# Editing an antibody against an Acidobacteriota DNA-binding protein

The target is a methylated-DNA-[protein]-cysteine S-methyltransferase DNA binding domain-containing protein from Acidobacteriota.

Target sequence, possibly a single domain: MKALRLPSEALAERIREAVRRVPAGFVATYGDIARAVHPRCSPRQVGWALRRAPDGLGLPWHRILAAGGRIALPGEAGLEQRMRLETEGVRFAGRRVRIEEHRYQEL

Starting antibody Fv, with heavy (H:) and light (L:) chains each numbered sequentially: VH: QVQLVQSGAEVKKPGSSVKVSCKASGGSFRRYQNSWVRQAPGQGLEWMGGILLLLKKENYAQKFQGRVTITADESTSTAYMELSSLRSEDTAVYYCARYIYSIDDTNETFIWGQGTMVTVSS VL: DIQMTQSPSTLSASVGDRVTITCRASQSVNYLLAWYQQKPGKAPKLLIYKASNLQSGVPSRFSGSGSGTEFTLTISSLQPDDFATYYCQQFNLLSATFGGGTKVEIK

Modelled complex:
């Protein structure tokens, strides 16, 4: 198992730019974002960049999900993610987004 | 079993303010949005504003922007609505209502308080 | 603010009639639409949430349909207990606007 490599500030900003491209009503996985960033990064680095984003950026972090459309954030953060997605018209089956209907294809 | 108990009826003069409380019992405080809705005699339901307790974010209907303030106290599970610069047309029953959010497809519901009559007269 | 237009404002019907009430939104509310019943002197009672989900304890003669901007509440066979005023409400993180109401009266 590899240790987490923290992204540089430049890489973190490219990750955030990719996340901003996901429009309302659509979602992406951490892996989708990682593959869209050049040079390619890891899903863990995507998660780290989103958790460390400065307050007030308005970043659509809620549109980023674990594999299969699962809400992986624990506790109240997961509840917030669901509420934001439902307001944007994203549909669920149980705890998972219906990812076939909402996955953003143009990263 | 979440229950909402509102403060009692009030009689107010034009130009004054009223503050109505809404205390919840049971359930998680942060899983819900608290809304304030009024109904003038013989009229329909009118949403005034609400507070999303998890995010501590207030939103107000444009009609009431600047006159209404909605707050919440987590320690007492109580939400408040204050309406200022009262006029006779503000005479109404004021309801609090809470929507309970769910992480999955279960147990979502709206719960209403009993209503608080506010009468504005000279 | 989203405007909710409800029709008709008053409806006269007999026990056993099929009753249909329509609600239109000024912009898409996706599926985030609720229906309420209210009797004089009482707080509103939730019937339908998220456009088509029947609230627990509500008789199966009530149903909701629609998405986006147009929604319908149907009572398949009106009962004496159903003479009341009905409201639609859009509900999201930003606002919760009611329609003007439909009073269902005995013919």
């Amino acid at each position: 198992m590899k240790a987490l490599r923290l992204p540089s500030e430049a890489l973190a900003e490219r990750i955030r730019e990719a996340v901003r491209r996901v429009p309302a009503g659509f979602v992406a996985t951490y892996g989708d974002i990682a593959r869209a960033v050049h040079p390619r990064c890891s899903p863990r680095q995507v998660g780290w960049a989103l958790r460390r984003a400065p307050d007030g950026l308005g970043l659509p972090w809620h549109r980023i999900l674990a594999a299969g459309g699962r809400i992986a954030l624990p506790g109240e953060a997961g509840l917030e993610q669901r509420m934001r997605l439902e307001t944007e018209g994203v549909r669920f089956a149980g705890r998972r987004v219906r990812i076939e209907e909402h996955r953003y294809q143009e990263l | 079993q979440v229950q909402l108990v509102q403060s009692g009826a009030e009689v107010k003069k034009p130009g004054s303010s009223v503050k109505v409380s809404c205390k919840a019992s049971g359930g998680s405080f942060r899983r819900y949005q608290n809304s304030w809705v009024r109904q003038a005699p013989g009229q329909g339901l009118e949403w005034m504003g609400g507070i999303l307790l998890l995010l501590k974010k207030e939103n107000y209907a444009q009609k009431f922007q600047g006159r209404v303030t909605i707050t919440a106290d987590e320690s007492t599970s109580t939400a408040y609505m204050e309406l200022s610069s009262l006029r006779s047309e503000d005479t109404a029953v004021y309801y609090c209502a809470r929507y309970i959010y769910s992480i999955d497809d279960t147990n979502e519901t709206f719960i209403w308080g009993q209503g608080t009559m506010v009468t504005v007269s000279s | 603010d989203i405007q909710m237009t409800q029709s008709p404002s008053t409806l006269s019907a007999s026990v056993g009639d099929r009753v249909t009430i329509t609600c239109r939104a000024s912009q898409s509310v996706n599926y985030l639409l609720a229906w309420y019943q209210q009797k004089p002197g009482k707080a509103p009672k939730l019937l339908i949430y998220k456009a088509s989900n029947l609230q627990s304890g509500v008789p199966s003669r009530f149903s909701g349909s629609g998405s986006g901007t147009e929604f319908t509440l149907t009572i398949s066979s009106l009962q004496p207990d159903d003479f009341a005023t009905y409201y639609c409400q859009q509900f999201n993180l930003l606002s919760a606007t009611f329609g003007g109401g439909t009073k269902v009266e005995i013919k």

All structures and binding effects here are computed predictions, and none comes from an experiment.

## Candidate 1

With leucine in place of H:Arg30 and valine in place of H:Ser102, this candidate scores below the starting design. Originally, H:Arg30 forms a salt bridge with the target's Glu76, and the backbone of H:Ser102 hydrogen-bonds to the target's Arg82. The edited antibody cannot be placed reliably. Leucine offers no charge and branched valine may strain the loop, but either edit could be responsible.

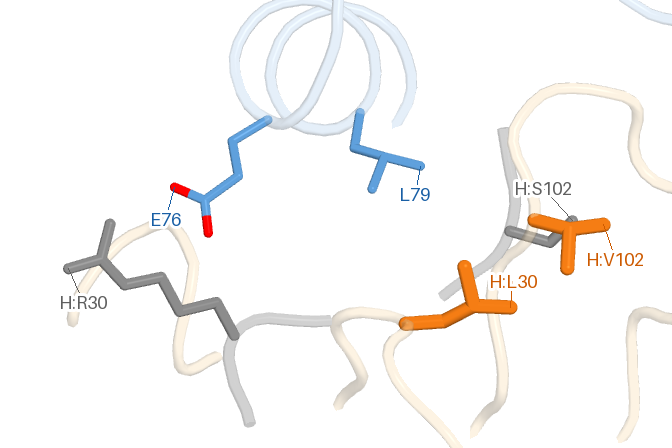
Leucine at H:30 and valine at H:102 near target Glu76 and Leu79, with old side chains gray, new ones orange and target residues blue. Only one of the repeated predictions is pictured each time, with dashes for its possible hydrogen bonds; the text goes by what most predictions agree on, which may be fewer bonds.

## Candidate 2

Histidine in place of L:Tyr31 is predicted to be tolerated, scoring about level with the starting design, which is retained. The tyrosine, in CDR-L1, lies along the target's Gly89–Arg91 loop and hydrogen-bonds to the Val90 backbone. Histidine makes no lasting contact, and L:Lys50 loses its salt bridge to Glu86. New contacts, including H:Leu55 with Arg84 and L:Leu94 with Thr87, may compensate.

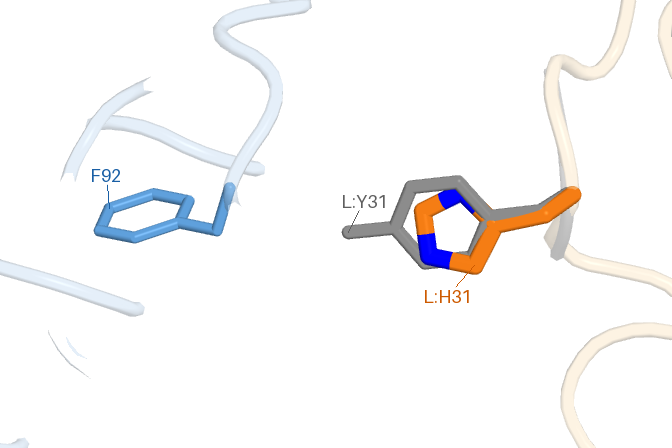
Histidine at L:31 near target Phe92, with the old binder overlaid on the new pose.

## Candidate 3

Tyrosines in place of H:Ile103 and L:Lys50 are together predicted to be severely damaging. In CDR-H3, the isoleucine nestles against the target's Ile71, Gly78 and Arg95 while its backbone bonds to Arg82. The lysine pairs with Glu86. No dependable pose remains, and crowding at H:103 cannot be separated from lost charge at L:50.

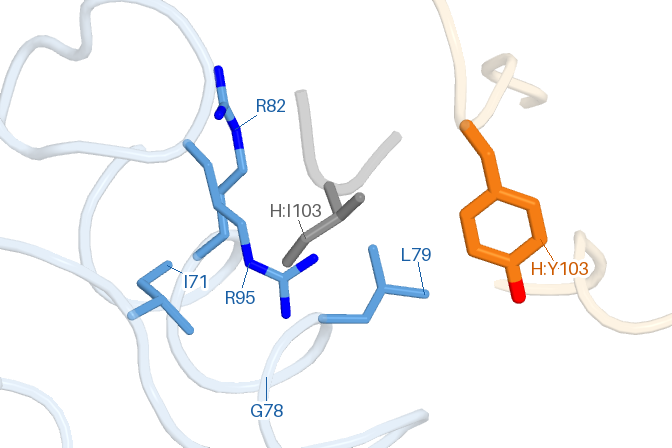
Tyrosine at H:103 among target Ile71, Gly78, Leu79, Arg82 and Arg95, with the variant overlaid on the earlier pose.

## Candidate 4

Asparagine in place of L:Leu93 is predicted to improve binding, making this the best design so far. The CDR-L3 leucine rests against the target's Met83, Arg84 and Thr87. Asparagine only grazes Thr87, while H:Leu55 gains contact with Met83. A polar side chain may suit this partly polar patch, although the contacts alone do not explain the gain.

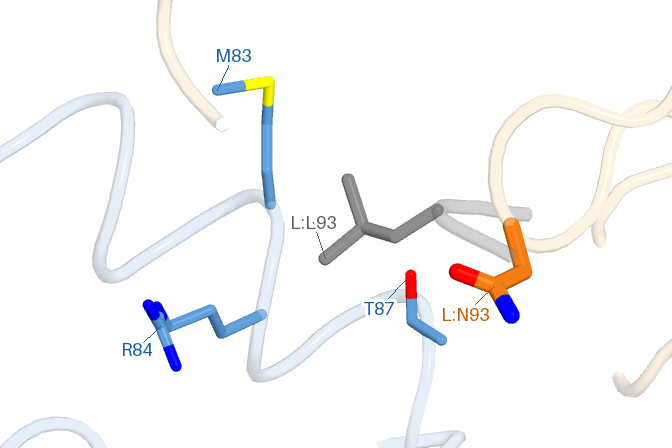
Asparagine at L:93 beside target Met83, Arg84 and Thr87.

## Candidate 5

For histidine in place of L:Tyr31 with leucine in place of L:Asn92, the predicted effect is negative against the best design so far. The tyrosine reaches the target's Glu86 and Gly89–Arg91, whereas histidine keeps only Arg91 and loses the Val90 hydrogen bond. Leucine brushes Thr87, as asparagine did, plus Glu88 and Gly89. Heavy-chain contacts also shift, so the cause is unclear.

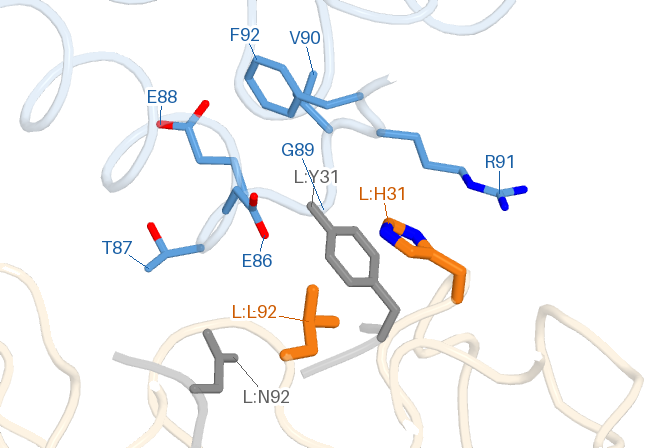
Histidine at L:31 and leucine at L:92 along target Glu86 through Phe92.

## Candidate 6

Glycine in place of H:Ser102 is predicted to impair binding sharply, and the complex no longer has a trustworthy arrangement. The serine bonds to the target's Arg82 through its backbone, which glycine could also do in principle. Serine may therefore help hold CDR-H3 in shape, with flexible glycine leaving it too loose.

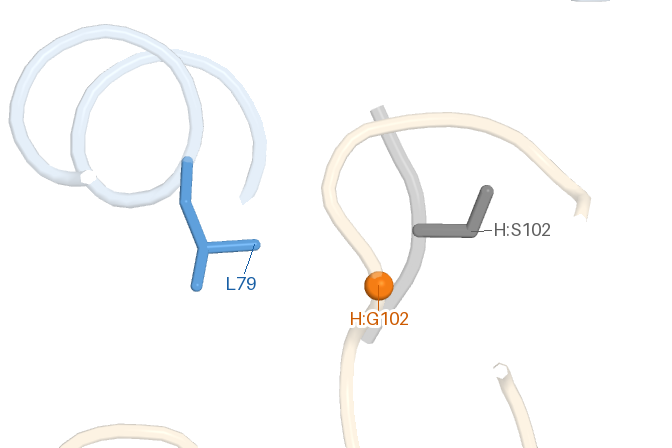
Glycine at H:102 near target Leu79.

## Candidate 7

Arginine in place of H:Lys56 has an essentially neutral predicted effect and is not kept. Neither side chain at this CDR-H2 position stays in touch with the target. Exchanging one positive residue for another probably gives the interface little to respond to.

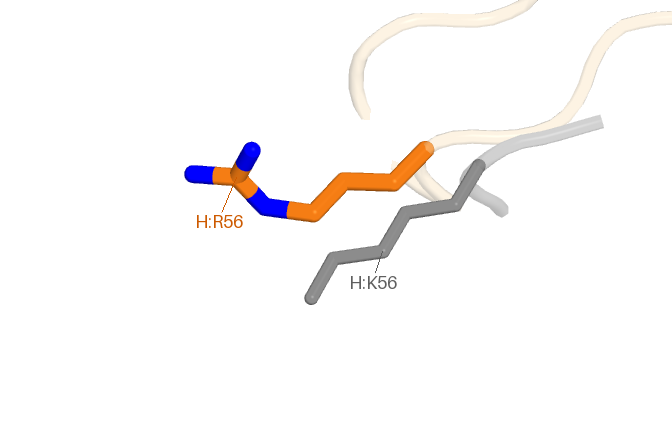
Arginine at H:56, with no target residue close enough to draw.

## Candidate 8

Histidine in place of L:Tyr31, now as the sole edit to the design carrying L:Asn93, scores below that design. Histidine touches and hydrogen-bonds to the target's Arg91 but gives up Glu86, Gly89 and the Val90 backbone. The smaller ring seems unable to span tyrosine's footprint. Since the same edit is tolerated in candidate 2, its cost apparently depends on the surrounding design.

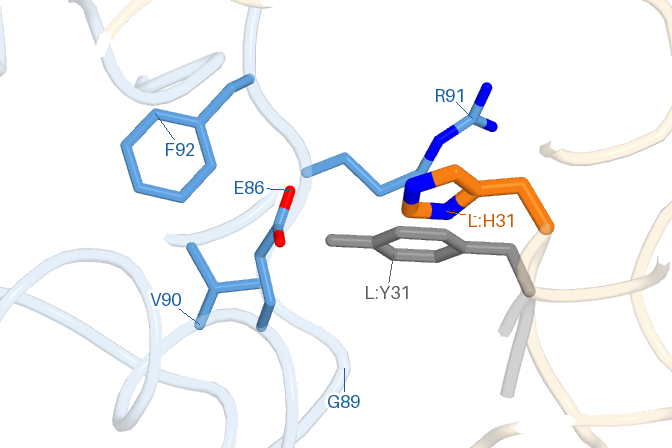
Histidine at L:31 near target Glu86 and Gly89 through Phe92.

## Candidate 9

Leucine in place of H:Asn107 is predicted to diminish binding greatly. Neither residue makes persistent contact with the target, yet H:Arg30 loses its packing against Glu76, and L:Tyr31 loses Gly89. These changes hardly explain so large a drop. Asparagine may support the shape of CDR-H3 in a way leucine cannot.

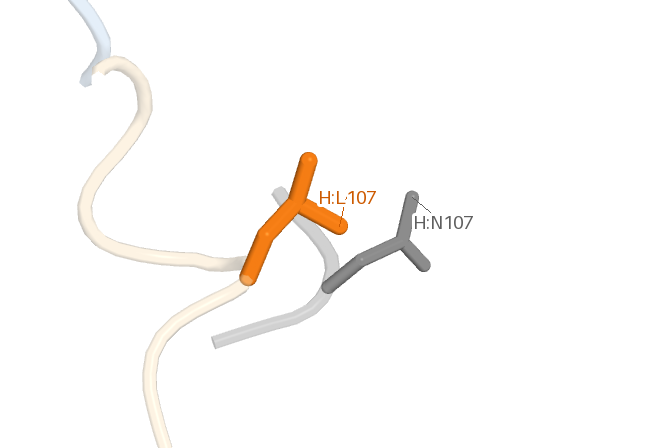
Leucine at H:107, with no target residue within drawing range.

## Candidate 10

With asparagine in place of L:Lys50, the candidate scores far below the best design so far. This CDR-L2 lysine forms a salt bridge with the target's Glu86, despite lying near the like-charged Arg82. Asparagine is shorter and neutral, and the binding pose becomes uncertain. The salt bridge seems to be worth more than any relief from repulsion.

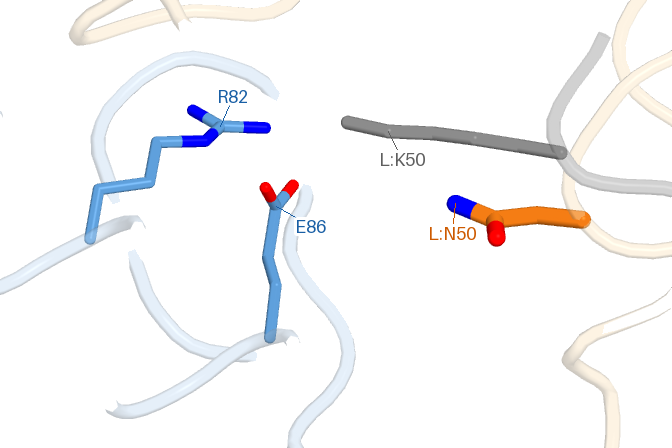
Asparagine at L:50 near target Arg82 and Glu86.

## Candidate 11

The predicted effect of tyrosine in place of L:Lys50 is strongly negative. Again the partner for the target's Glu86 is removed, and no reliable pose emerges. Both a small and a large neutral replacement fare badly, which points to charge. This edit could also suffice to explain candidate 3, leaving the effect of tyrosine at H:103 unknown.

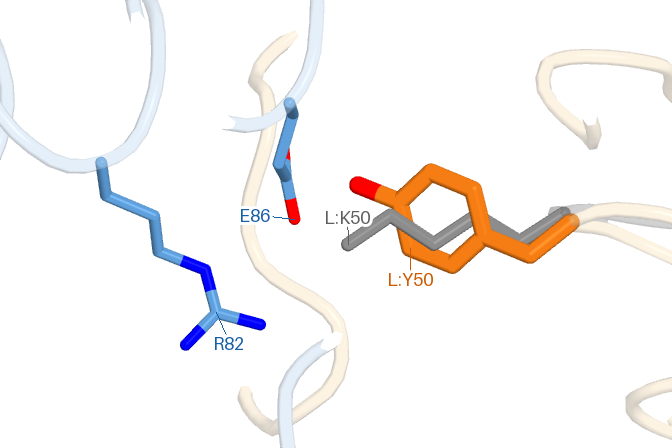
Tyrosine at L:50 near target Arg82 and Glu86, with the variant superimposed on the earlier pose.

## Candidate 12

Tyrosine in place of H:Arg30, combined with phenylalanine in place of L:Leu32, is predicted to be highly damaging. The salt bridge to the target's Glu76 disappears, and tyrosine merely skims Met83. Phenylalanine leans on Glu86, where leucine lightly met Glu86 and Thr87. H:Leu54 also loses Glu76. Lost charge is a plausible cause, as in candidate 1, but neither candidate isolates it.

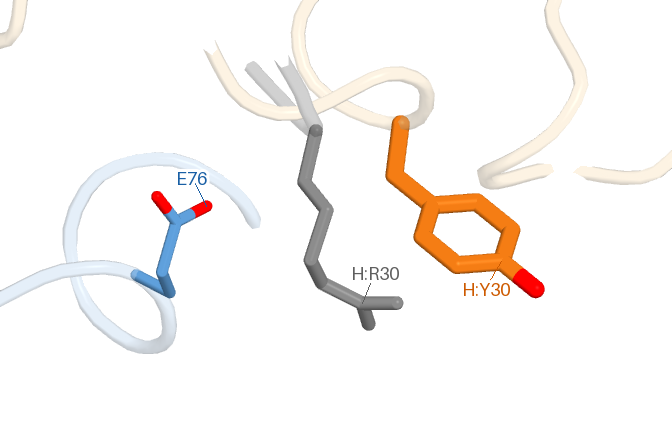
Tyrosine at H:30 near target Glu76.

## Candidate 13

Leucine in place of L:Asn92 is predicted to impair binding. Asparagine's faint contact with the target's Thr87 gives way to leucine lying against Glu88, and H:Asp104 loses touch with Gly94. A hydrophobic side chain may be a poor match for this polar, acidic stretch. Each edit of candidate 5 is thus unfavorable alone in this background.

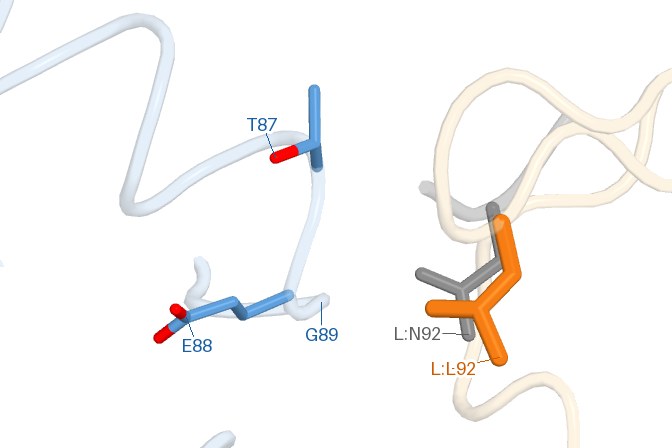
Leucine at L:92 beside target Thr87, Glu88 and Gly89, with the old binder overlaid on the new pose.

## Candidate 14

With glutamine in place of H:Asp105, the predicted effect is negative. The CDR-H3 aspartate makes a salt bridge to the target's Arg82 and a hydrogen bond to the Gly94 backbone. Glutamine keeps a neutral hydrogen bond to Arg82 and bonds to the Phe92 backbone instead, while H:Asp104 loses Gly94 and Arg95. H:Glu108 picks up a salt bridge to Arg82, apparently without making up the difference.

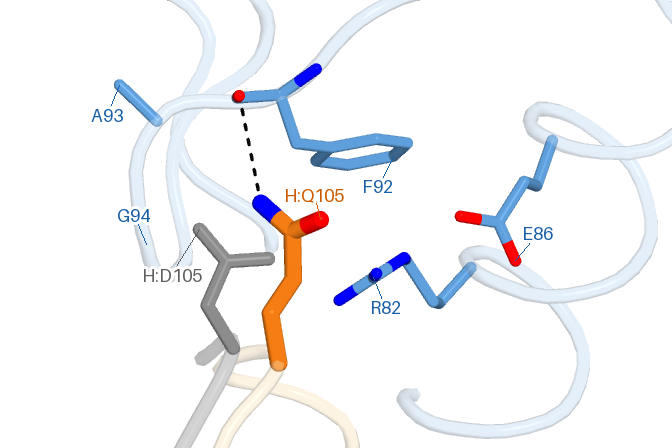
Glutamine at H:105 near target Arg82, Glu86, Phe92, Ala93 and Gly94.

## Candidate 15

A candidate with glycine in place of H:Leu54 and asparagine in place of H:Asp105 scores far below the best design so far. The CDR-H2 leucine covers the target's helical Glu76, Leu79, Glu80 and Met83. Glycine removes that nonpolar cover, while asparagine removes the charge facing Arg82. No convincing pose is found, and each edit's share of the loss is unknown.

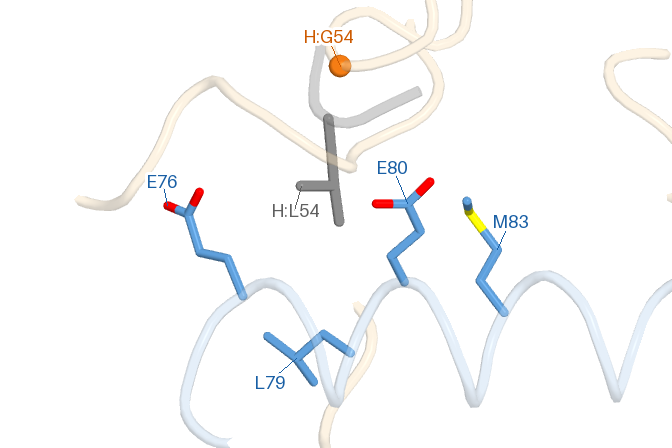
Glycine at H:54 facing target Glu76, Leu79, Glu80 and Met83.

## Candidate 16

Leucine in place of H:Tyr101 and lysine in place of L:Asn30 are together predicted to boost binding, and both join the best design so far. Tyrosine touches the target's Leu79 and Met83, whereas leucine keeps only Met83, which H:Leu54 and H:Leu55 release. Lysine trades asparagine's hydrogen bond to the Thr87 backbone for contact with Glu88, retaining Gly89.

Leucine may fit the methionine well, and lysine may complement the acidic Glu88, although no salt bridge is modelled. Neither edit can be credited alone.

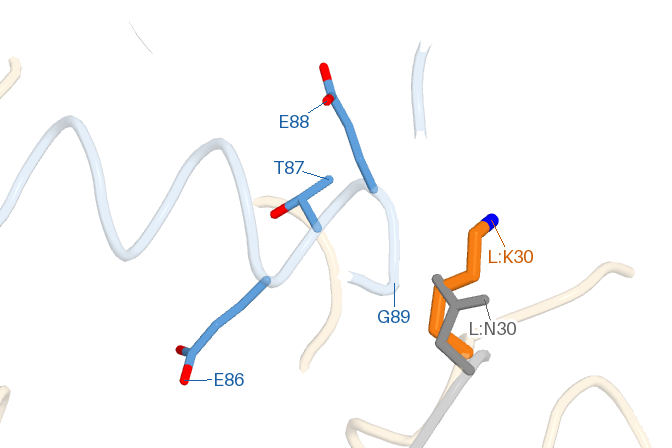
Lysine at L:30 near target Glu86, Thr87, Glu88 and Gly89.

## Candidate 17

Tyrosine in place of H:Asp105 is predicted to diminish binding drastically. The aspartate's links to the target's Arg82 and Gly94 give way to a complex too uncertain to interpret. Every replacement tried here removes the negative charge, and tyrosine's bulk may explain why its penalty is larger than glutamine's.

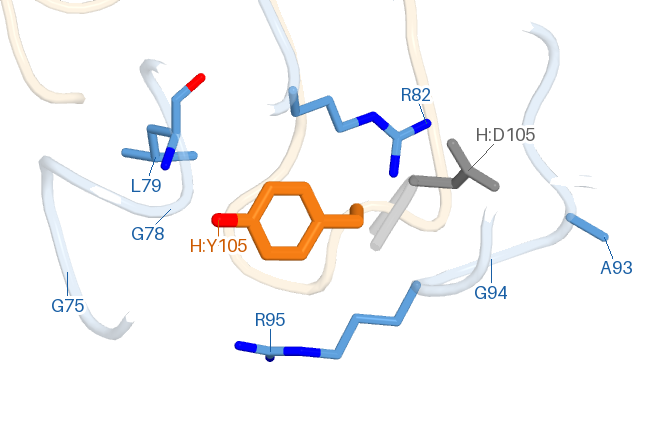
Tyrosine at H:105 among target Gly75, Gly78, Leu79, Arg82, Ala93, Gly94 and Arg95.

## The final design

Candidate 16 is the best overall, carrying L:Asn93, H:Leu101 and L:Lys30. It scores far above the starting design, and its predicted interface is moderately confident.

Final sequence: VH: QVQLVQSGAEVKKPGSSVKVSCKASGGSFRRYQNSWVRQAPGQGLEWMGGILLLLKKENYAQKFQGRVTITADESTSTAYMELSSLRSEDTAVYYCARYILSIDDTNETFIWGQGTMVTVSS VL: DIQMTQSPSTLSASVGDRVTITCRASQSVKYLLAWYQQKPGKAPKLLIYKASNLQSGVPSRFSGSGSGTEFTLTISSLQPDDFATYYCQQFNNLSATFGGGTKVEIK

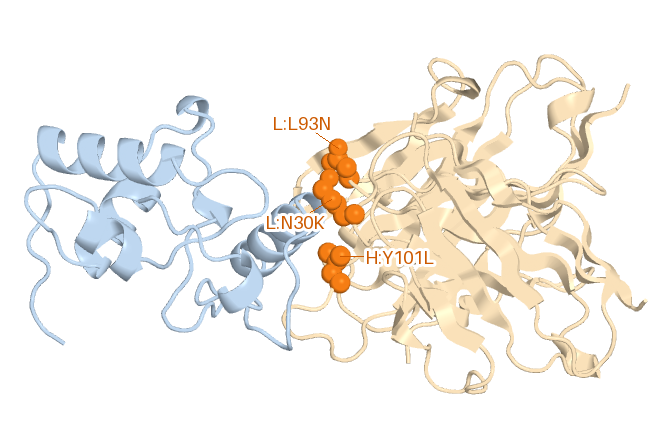
The final complex, with the target pale blue, the binder pale orange and side chains that differ from the start as orange spheres.

## What this target wants from a binder

The predictions favor matching the charges on the target's helical face: aspartate at H:105 for Arg82 and lysine at L:50 for Glu86. Arginine at H:30 for Glu76 is also favored, though it is only replaced alongside other edits.

Around these, the modelled interface uses aliphatic side chains: H:Leu52 and H:Leu101 on Met83, H:Leu54 across Glu76, Leu79 and Glu80, and H:Ile103 by Ile71, Gly78 and Arg95. Their individual contributions are untested. On the light chain, the predictions favor tyrosine at L:31 along the Gly89–Arg91 loop and asparagine over leucine at L:92 and L:93. L:Lys30 is supported only together with H:Leu101.

The predictions argue against neutralizing the salt bridges, placing a bulky ring at H:105, or adding leucine near Thr87 and Glu88 simply to gain contact. They also favor keeping H:Ser102 and H:Asn107, whose side chains may matter mainly by shaping CDR-H3.